# A nanobody against a copper(I)-binding protein

The starting design is a single-domain antibody of 113 residues that lies across the strands and loops of its target, a copper(I)-binding protein from Nevskiaceae. All structures and binding outcomes here are computed predictions, not measurements.

Target sequence: MNPRRAIAAVLAIASASASAQPSAHVLSATDAWIREAPPGATVMAGYVVLHNAGAQPIQCHAARGDDFGAIEIHRTVIEDGRSRMLRDQTVEVPPHGRAELAPGGYHLMLFRPQRPFTAGDTTRLRIDCGEHSVETVFTIRKG

Starting binder: QVQLVESGGGLVQPGRSLRLSCAASGYDVATNPAAWYRQAPGKQRELVASITYDDETEYADSVKGRFTISRDNGKNTVYLQMNSLKPEDTAVYYCNVGPDIYWGQGTQVTVSS

Predicted starting complex, target first:
């Protein structure tokens, strides 16, 4: 007596891993500019408005550009009646919101300009924000 | 408000020394980059020397070995020691502290025999 074993067809559930691709449009930049400095200046300051269309906060911690030896995110604060500069800052761009890098607050400190700049000139900088980045044109302005 | 007051200029003979001072108010010298610029008659304002908050310095080639930028954080003051002065160092000298550029009246340095 041989009992026939029913072969149950095991339906293999193919796990299709659809990787959600990071959206390059989540982080954007507007109003990007750099204050004009005299020829030979070793430091310049840059400003920009960052926009986050996403539902999660974005932390921006670095910037770079081929026209500068180094770029740092700094913050001016008032402490005991004096303007102090804080180095190595991180800028948070709130969900569905914006963050301003503006005179008197957060700014890009642009070290060792690799060429001369005058008002109306442009340079391209990249701002690194973890898995997000934005590259935008900064315009040199007087004042 | 930030104010920068330059002083210590004057008329001197070639080979002499001057020390310029930049008194900052409303502005912390210890945590900001600082620089000295100069402008000779009919010329653009040019960098002379700069110092960062970690004491890295830079100098224009024309002044290397003769000029020294320094600061006194206790006095909230930036200095430019100018040795072996030459007629081509004749200019109005301006200081800057911080990311923003403000121009005061400056201090006149005249090197003439």
């Amino acid at each position: 007596m041989n009992p026939r074993r029913a072969i149950a067809a095991v339906l293999a559930i193919a796990s299709a891993s659809a990787s959600a691709q990071p959206s390059a449009h989540v982080l954007s930049a507007t109003d990007a500019w750099i204050r004009e400095a005299p020829p030979g200046a070793t430091v310049m300051a840059g400003y920009v408005v960052l926009h986050n269309a996403g539902a999660q906060p974005i932390q921006c911690h670095a910037a770079r550009g081929d026209d500068f030896g180094a770029i740092e995110i700094h913050r001016t604060v008032i402490e005991d009646g004096r303007s102090r500069m804080l180095r190595d800052q991180t800028v948070e761009v709130p969900p569905h919101g914006r963050a301003e890098l503006a005179p008197g607050g957060y700014h890009l400190m642009l070290f060792r300009p690799q060429r001369p700049f005058t008002a109306g000139d442009t340079t391209r900088l990249r701002i690194d924000c973890g898995e997000h980045s934005v590259e935008t044109v900064f315009t040199i302005r007087k004042g | 408000q930030v104010q920068l007051v330059e002083s210590g200029g004057g008329l001197v003979q070639p080979g002499r020394s001057l020390r310029l001072s930049c008194a900052a108010s409303g502005y912390d010298v210890a945590t900001n980059p600082a620089a000295w610029y100069r402008q000779a008659p009919g010329k653009q304002r040019e960098l002379v020397a700069s110092i960062t908050y970690d004491d890295e310095t830079e100098y224009a080639d024309s002044v290397k070995g003769r000029f020294t930028i320094s600061r006194d954080n206790g006095k909230n003051t930036v200095y430019l020691q100018m040795n072996s002065l030459k007629p081509e160092d004749t200019a109005v000298y301006y200081c800057n502290v911080g990311p923003d550029i403000y121009w005061g009246q400056g201090t006149q340095v005249t090197v003439s025999s």

Numbering runs sequentially along each chain and follows no antibody scheme. The binder's first recognition loop, CDR1, runs beside target R82 to M85, with G26, D28, T31 and N32 hydrogen bonding to the strand's backbone. In CDR2, Y53 rests against target H74, R87 and F111. In CDR3, P99 meets target M85 and H107, and D100 pairs with target R35. Binder framework residues Y37, L47 and W103 cover the target loop from P38 to A41. Each variant is made from, and compared with, the current lead, initially this design.

Variant 1. With D100T installed, the nanobody is predicted to be an inferior binder. The aspartate forms a salt bridge with target R35 and a hydrogen bond with target Y47, whereas neutral threonine only grazes the arginine. Losing the charge pair is the likely cost.

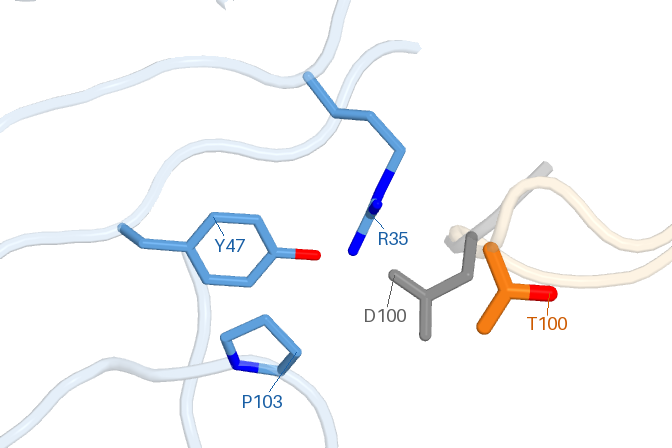
D100T beside target R35 and Y47, with the old side chain gray, the new one orange and target residues blue. These views use one predicted model apiece and draw its polar contacts as dashes; the text counts only contacts that most of the models share.

Variant 2. In the T31A/Y53N variant, the modelled hold on the target is weaker. Binder A31 bonds to target M85 through its backbone but has no hydroxyl. Binder N53 keeps target R87 while giving up H74 and F111, which the larger ring reaches. Either swap could be responsible.

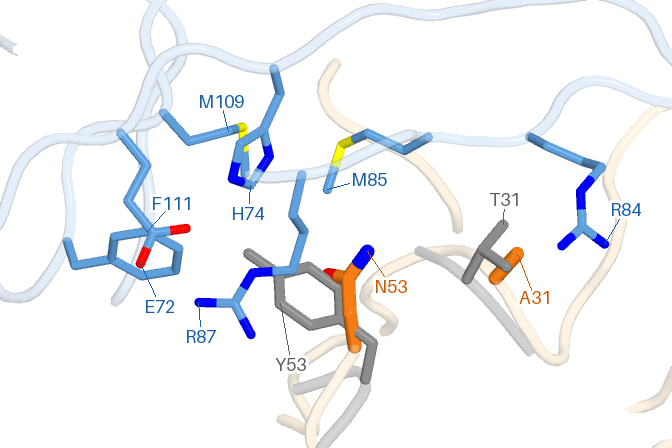
T31A and Y53N among target H74, R84, M85, R87 and F111.

Variant 3. Per the model, T31R/I101V greatly impairs recognition. Binder R31 loses the hydrogen bond to the target M85 backbone and finds no stable partner, and neighbouring CDR1 bonds to target S83 and R84 disappear. Binder V101 touches target R35 instead of A37. The loosened CDR1 seems the likelier cause, though neither swap is isolated.

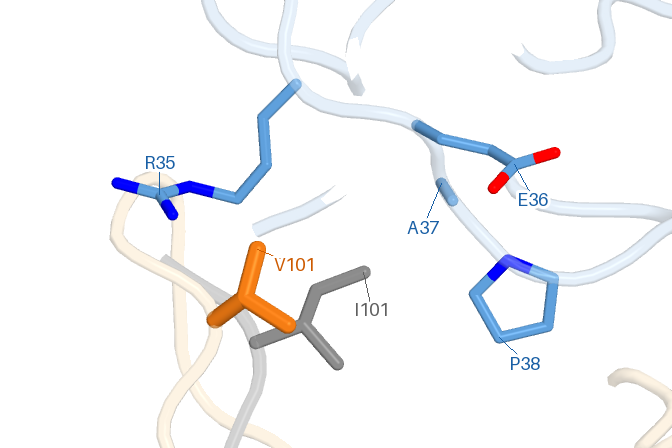
I101V beside target R35, E36, A37 and P38.

Variant 4. With D54N, predicted binding stays about level. The aspartate only brushes target R87, and the amide has no lasting contact, so there is apparently little to lose. The swap is not kept.

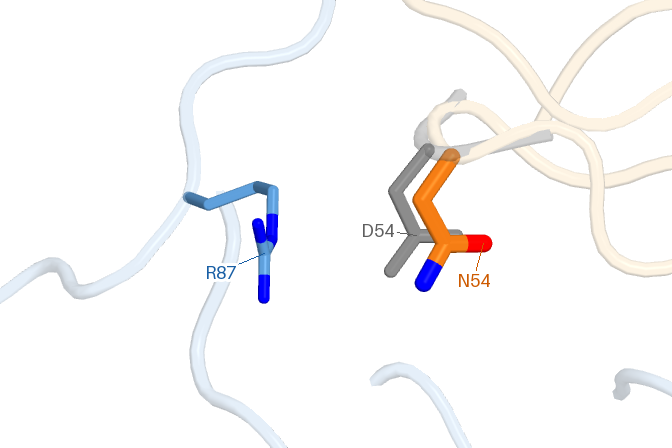
D54N near target R87.

Variant 5. The computed verdict on N32L/P99D is reduced binding. Binder L32 still touches target M85, but its side chain cannot hydrogen bond to target S83. Binder D99 abandons proline's contacts with target M85 and H107 and brings a charge near largely nonpolar side chains. Binder D100 also loses both its polar links.

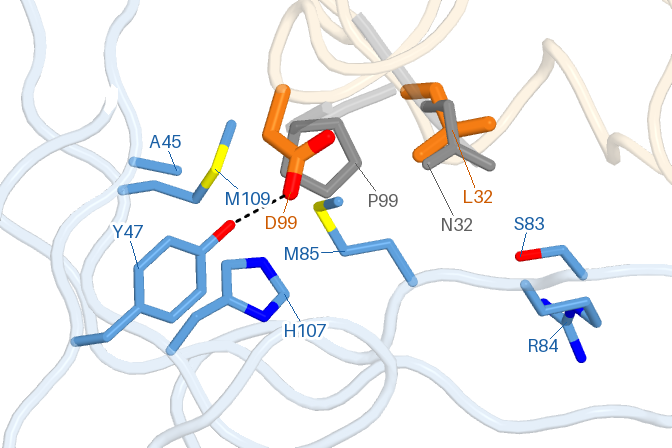
N32L and P99D with target Y47, S83, M85, H107 and M109.

Variant 6. With T31V installed, the design is expected to prove a far inferior binder. Valine has nearly threonine's shape, with a methyl in place of the hydroxyl. It leans on target R84 but loses the bond to the target M85 backbone, which points to the hydroxyl as the important feature.

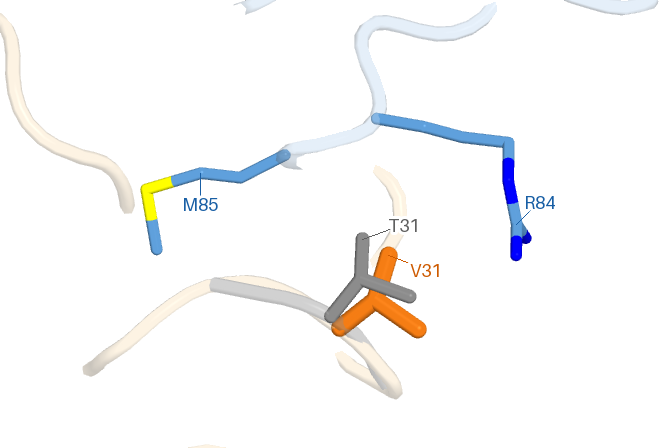
T31V beside target R84 and M85.

Variant 7. In the D54Y variant, the predicted hold is essentially unchanged. Tyrosine turns a glancing contact with target R87 into packing and adds a hydrogen bond to target E72. The contacts do not explain why no gain follows, and the starting design remains the lead.

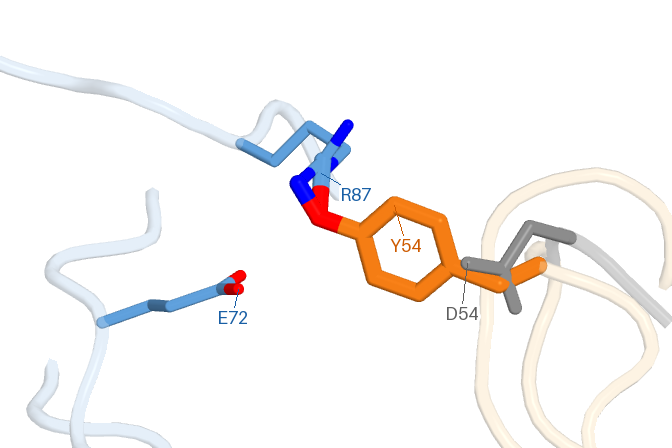
D54Y beside target E72 and R87.

Variant 8. Per the model, D100Y impairs recognition. The ring lies against target A37, P38 and A41, and its hydroxyl bonds to the target V43 backbone. These additions apparently cannot repay the lost salt bridge to target R35 and the separation of binder P99 from target M85 and H107.

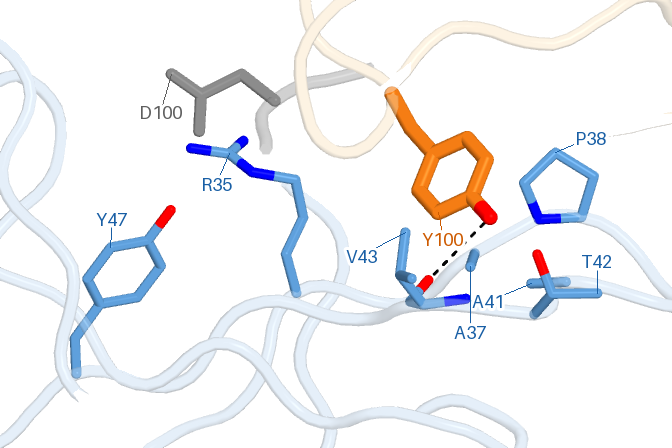
D100Y among target R35, A37, P38, A41, V43 and Y47.

Variant 9. With T31Y/D100K, predicted binding drops steeply. The model cannot place this binder reliably, so its contacts are unknown. Plausibly, tyrosine is too large to reproduce threonine's bond to target M85, and lysine is repelled by target R35.

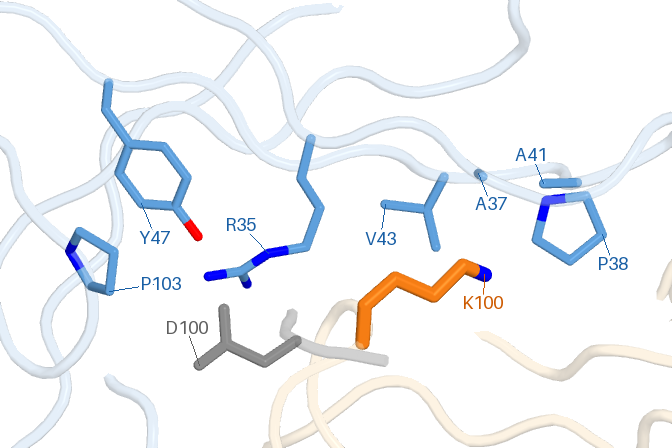
D100K with target R35, A37, V43 and Y47.

Variant 10. The modelled verdict on Y53I/D100F is reduced binding. Binder I53 retains only target R87 of the tyrosine's partners, while binder F100 trades polar links to target R35 and Y47 for contact with M85. CDR1 also loses bonds to target S83, so the cost cannot be assigned to one site.

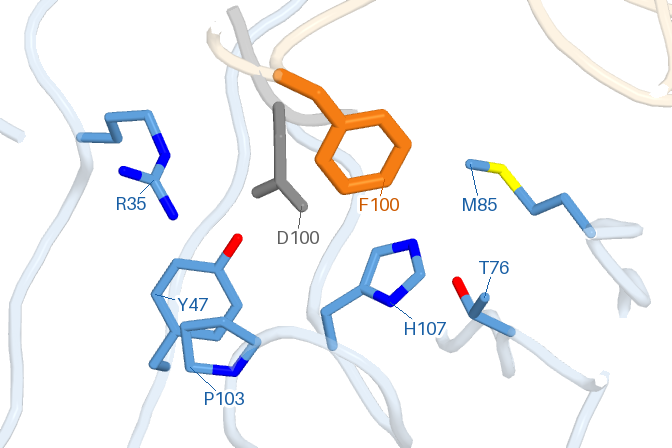
D100F with target R35, Y47, M85 and H107.

Variant 11. With P99M/D100Y installed, the prediction is a far inferior binder. Methionine settles on target V43, M44, A45 and M109 instead of M85 and H107, and tyrosine again forfeits the salt bridge. The drop exceeds that for D100Y alone, suggesting that replacing proline adds its own cost.

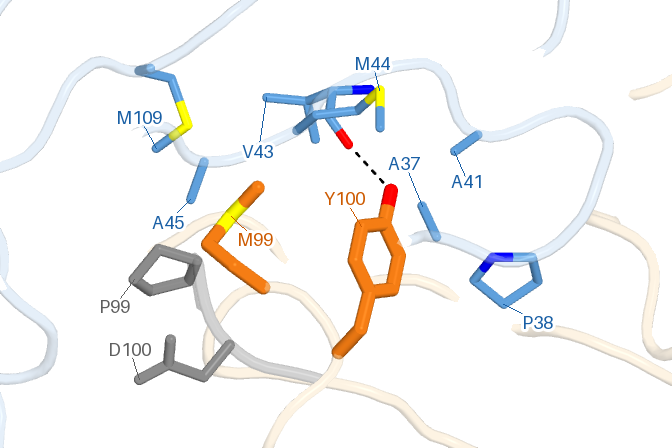
P99M and D100Y among target A37, P38, V43, M44, A45 and M109.

Variant 12. In the G26Q/I101E variant, the computed hold is about the same, and neither swap is kept. Binder Q26 preserves the backbone pairing with target S83, and binder E101 contacts target R35 in place of A37. Binder D100 loses its bond to target Y47, hinting that this bond matters less than the salt bridge.

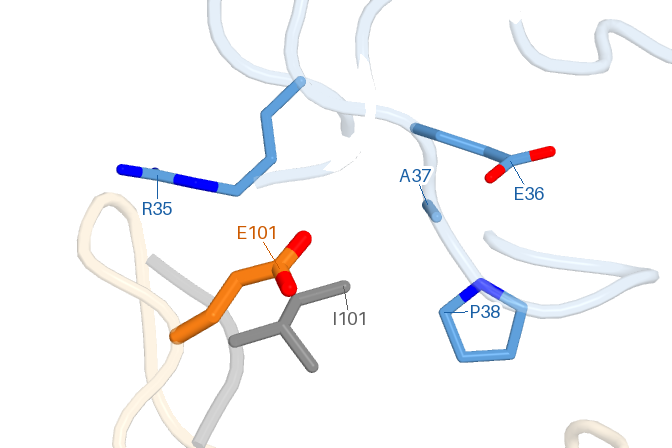
I101E beside target R35, E36, A37 and P38.

Variant 13. Per the model, G98R/D100F severely impairs recognition. No dependable arrangement of the complex emerges. Arginine may crowd a place where glycine just skims target M85, and phenylalanine removes the charge that pairs with target R35.

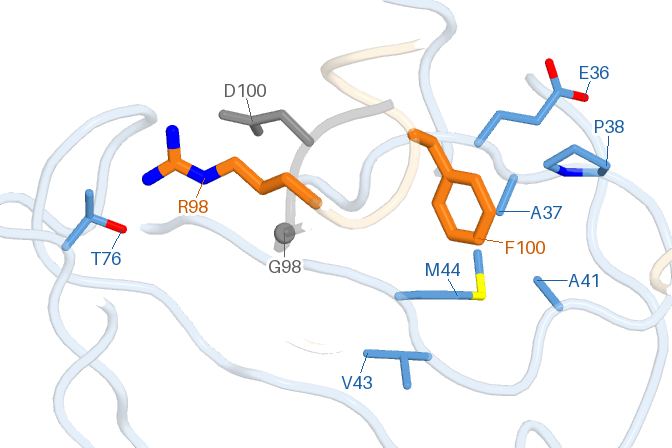
G98R and D100F laid onto the earlier design's pose, near target E36, A37, P38, V43 and T76.

Variant 14. With T31D, predicted binding goes down. Aspartate gains a salt bridge to target R84, but the bond to the target M85 backbone goes, as does that from binder N32 to target S83. A new charge pair seems a poor substitute for these bonds along the strand.

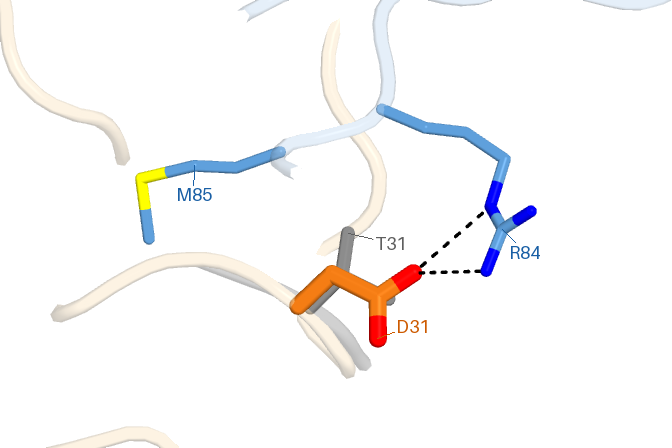
T31D beside target R84 and M85.

Variant 15. The computed verdict on P33I/E56D is improved binding, and this becomes the current lead. Where proline touches target M85 and M109, isoleucine reaches V43 and F111, a hydrophobic surface suited to its branched chain. Binder I101 also gains contact with target R35. Binder position 56 has no steady partner before or after, so P33I is the likelier contributor, though it is not tested alone.

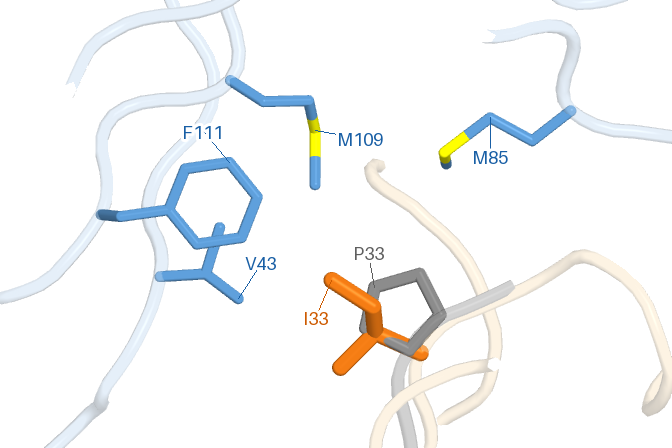
P33I among target V43, M85, M109 and F111.

Variant 16. With I101L added, the design is expected to prove a superior binder, and the lead now carries P33I/E56D/I101L. Both isomers lie against target R35 and A37. Leucine's different branching may fit better, but the contacts alone do not explain the gain.

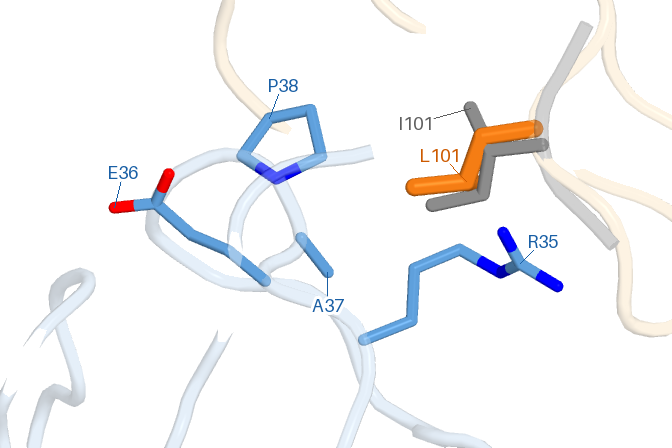
I101L beside target R35, E36, A37 and P38.

Variant 17. In the G98S/D100T variant, the modelled hold is weaker than the current lead's. Serine adds only faint contact with target V43 and M85, threonine gives up the salt bridge to target R35, and binder L101 leaves target A37. The result echoes D100T alone.

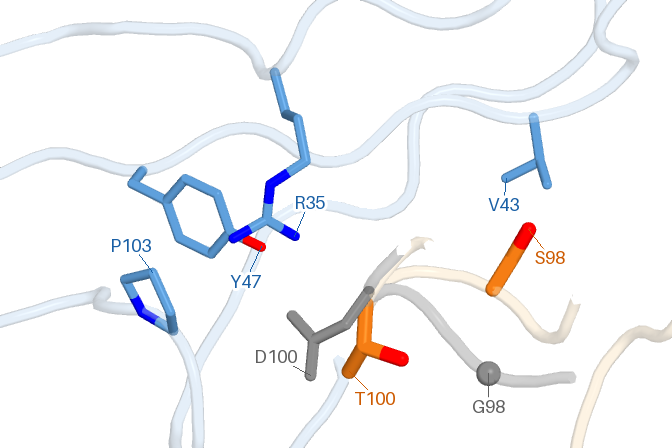
G98S and D100T with target R35, V43 and Y47.

Variant 18. With D28W/E58N, predicted binding stays roughly put, and the lead stands. Tryptophan loses salt bridges to target R82 and R84 but still lies against both, keeps the backbone pairing with target S83, and bonds to the target E79 backbone. These changes may offset each other. Binder N58 touches target T42 as the glutamate does.

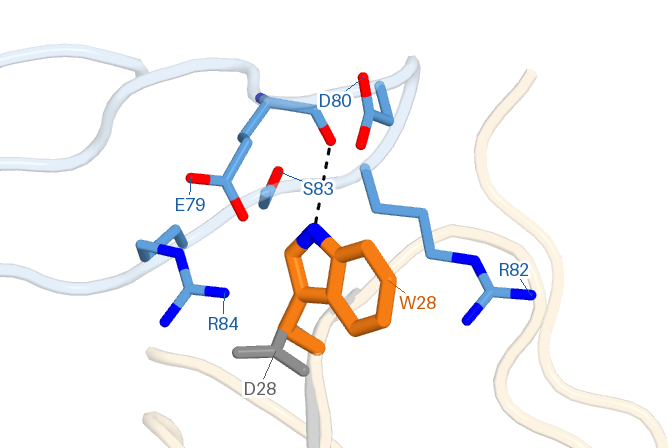
D28W with target E79, R82, S83 and R84.

The best design overall is P33I/E56D/I101L, which is predicted to bind better than the start and has a confidently modelled interface.

Final binder: QVQLVESGGGLVQPGRSLRLSCAASGYDVATNIAAWYRQAPGKQRELVASITYDDDTEYADSVKGRFTISRDNGKNTVYLQMNSLKPEDTAVYYCNVGPDLYWGQGTQVTVSS

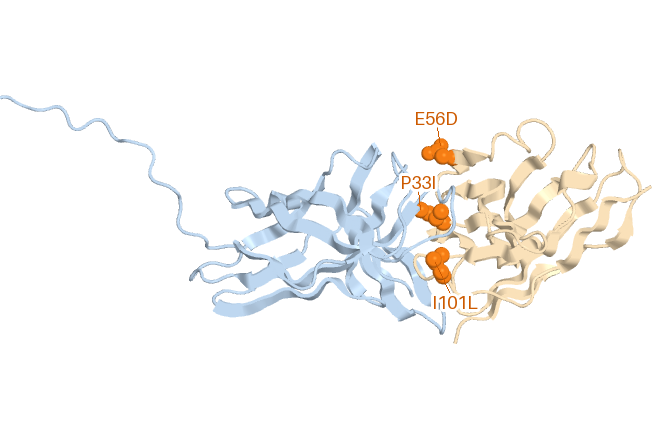
The final complex, with the target pale blue, the binder pale orange and the side chains changed by P33I/E56D/I101L as orange spheres.

The predictions favor a binder with two polar anchors. One is CDR1 bonded along the target strand from S83 to M85, with a small hydroxyl side chain at binder T31 and support from the N32 amide. The other is the carboxylate of binder D100 facing target R35. Every variant that replaces T31 or D100 is predicted to bind more weakly, even when it gains other contacts.

Around these anchors, the models favor aliphatic packing: isoleucine at binder position 33 against target V43 and F111, and leucine at 101 against target R35 and A37. Binder Y53 and P99 appear worth keeping, although they are only changed alongside other swaps, and the framework continues to cover the target loop around P38. Binder positions 26, 28, 54 and 58 tolerate the swaps tried without predicted gain. The changes to avoid are those that add bulk or charge at binder positions 98 and 99, and above all those that trade an anchoring bond for more contact surface.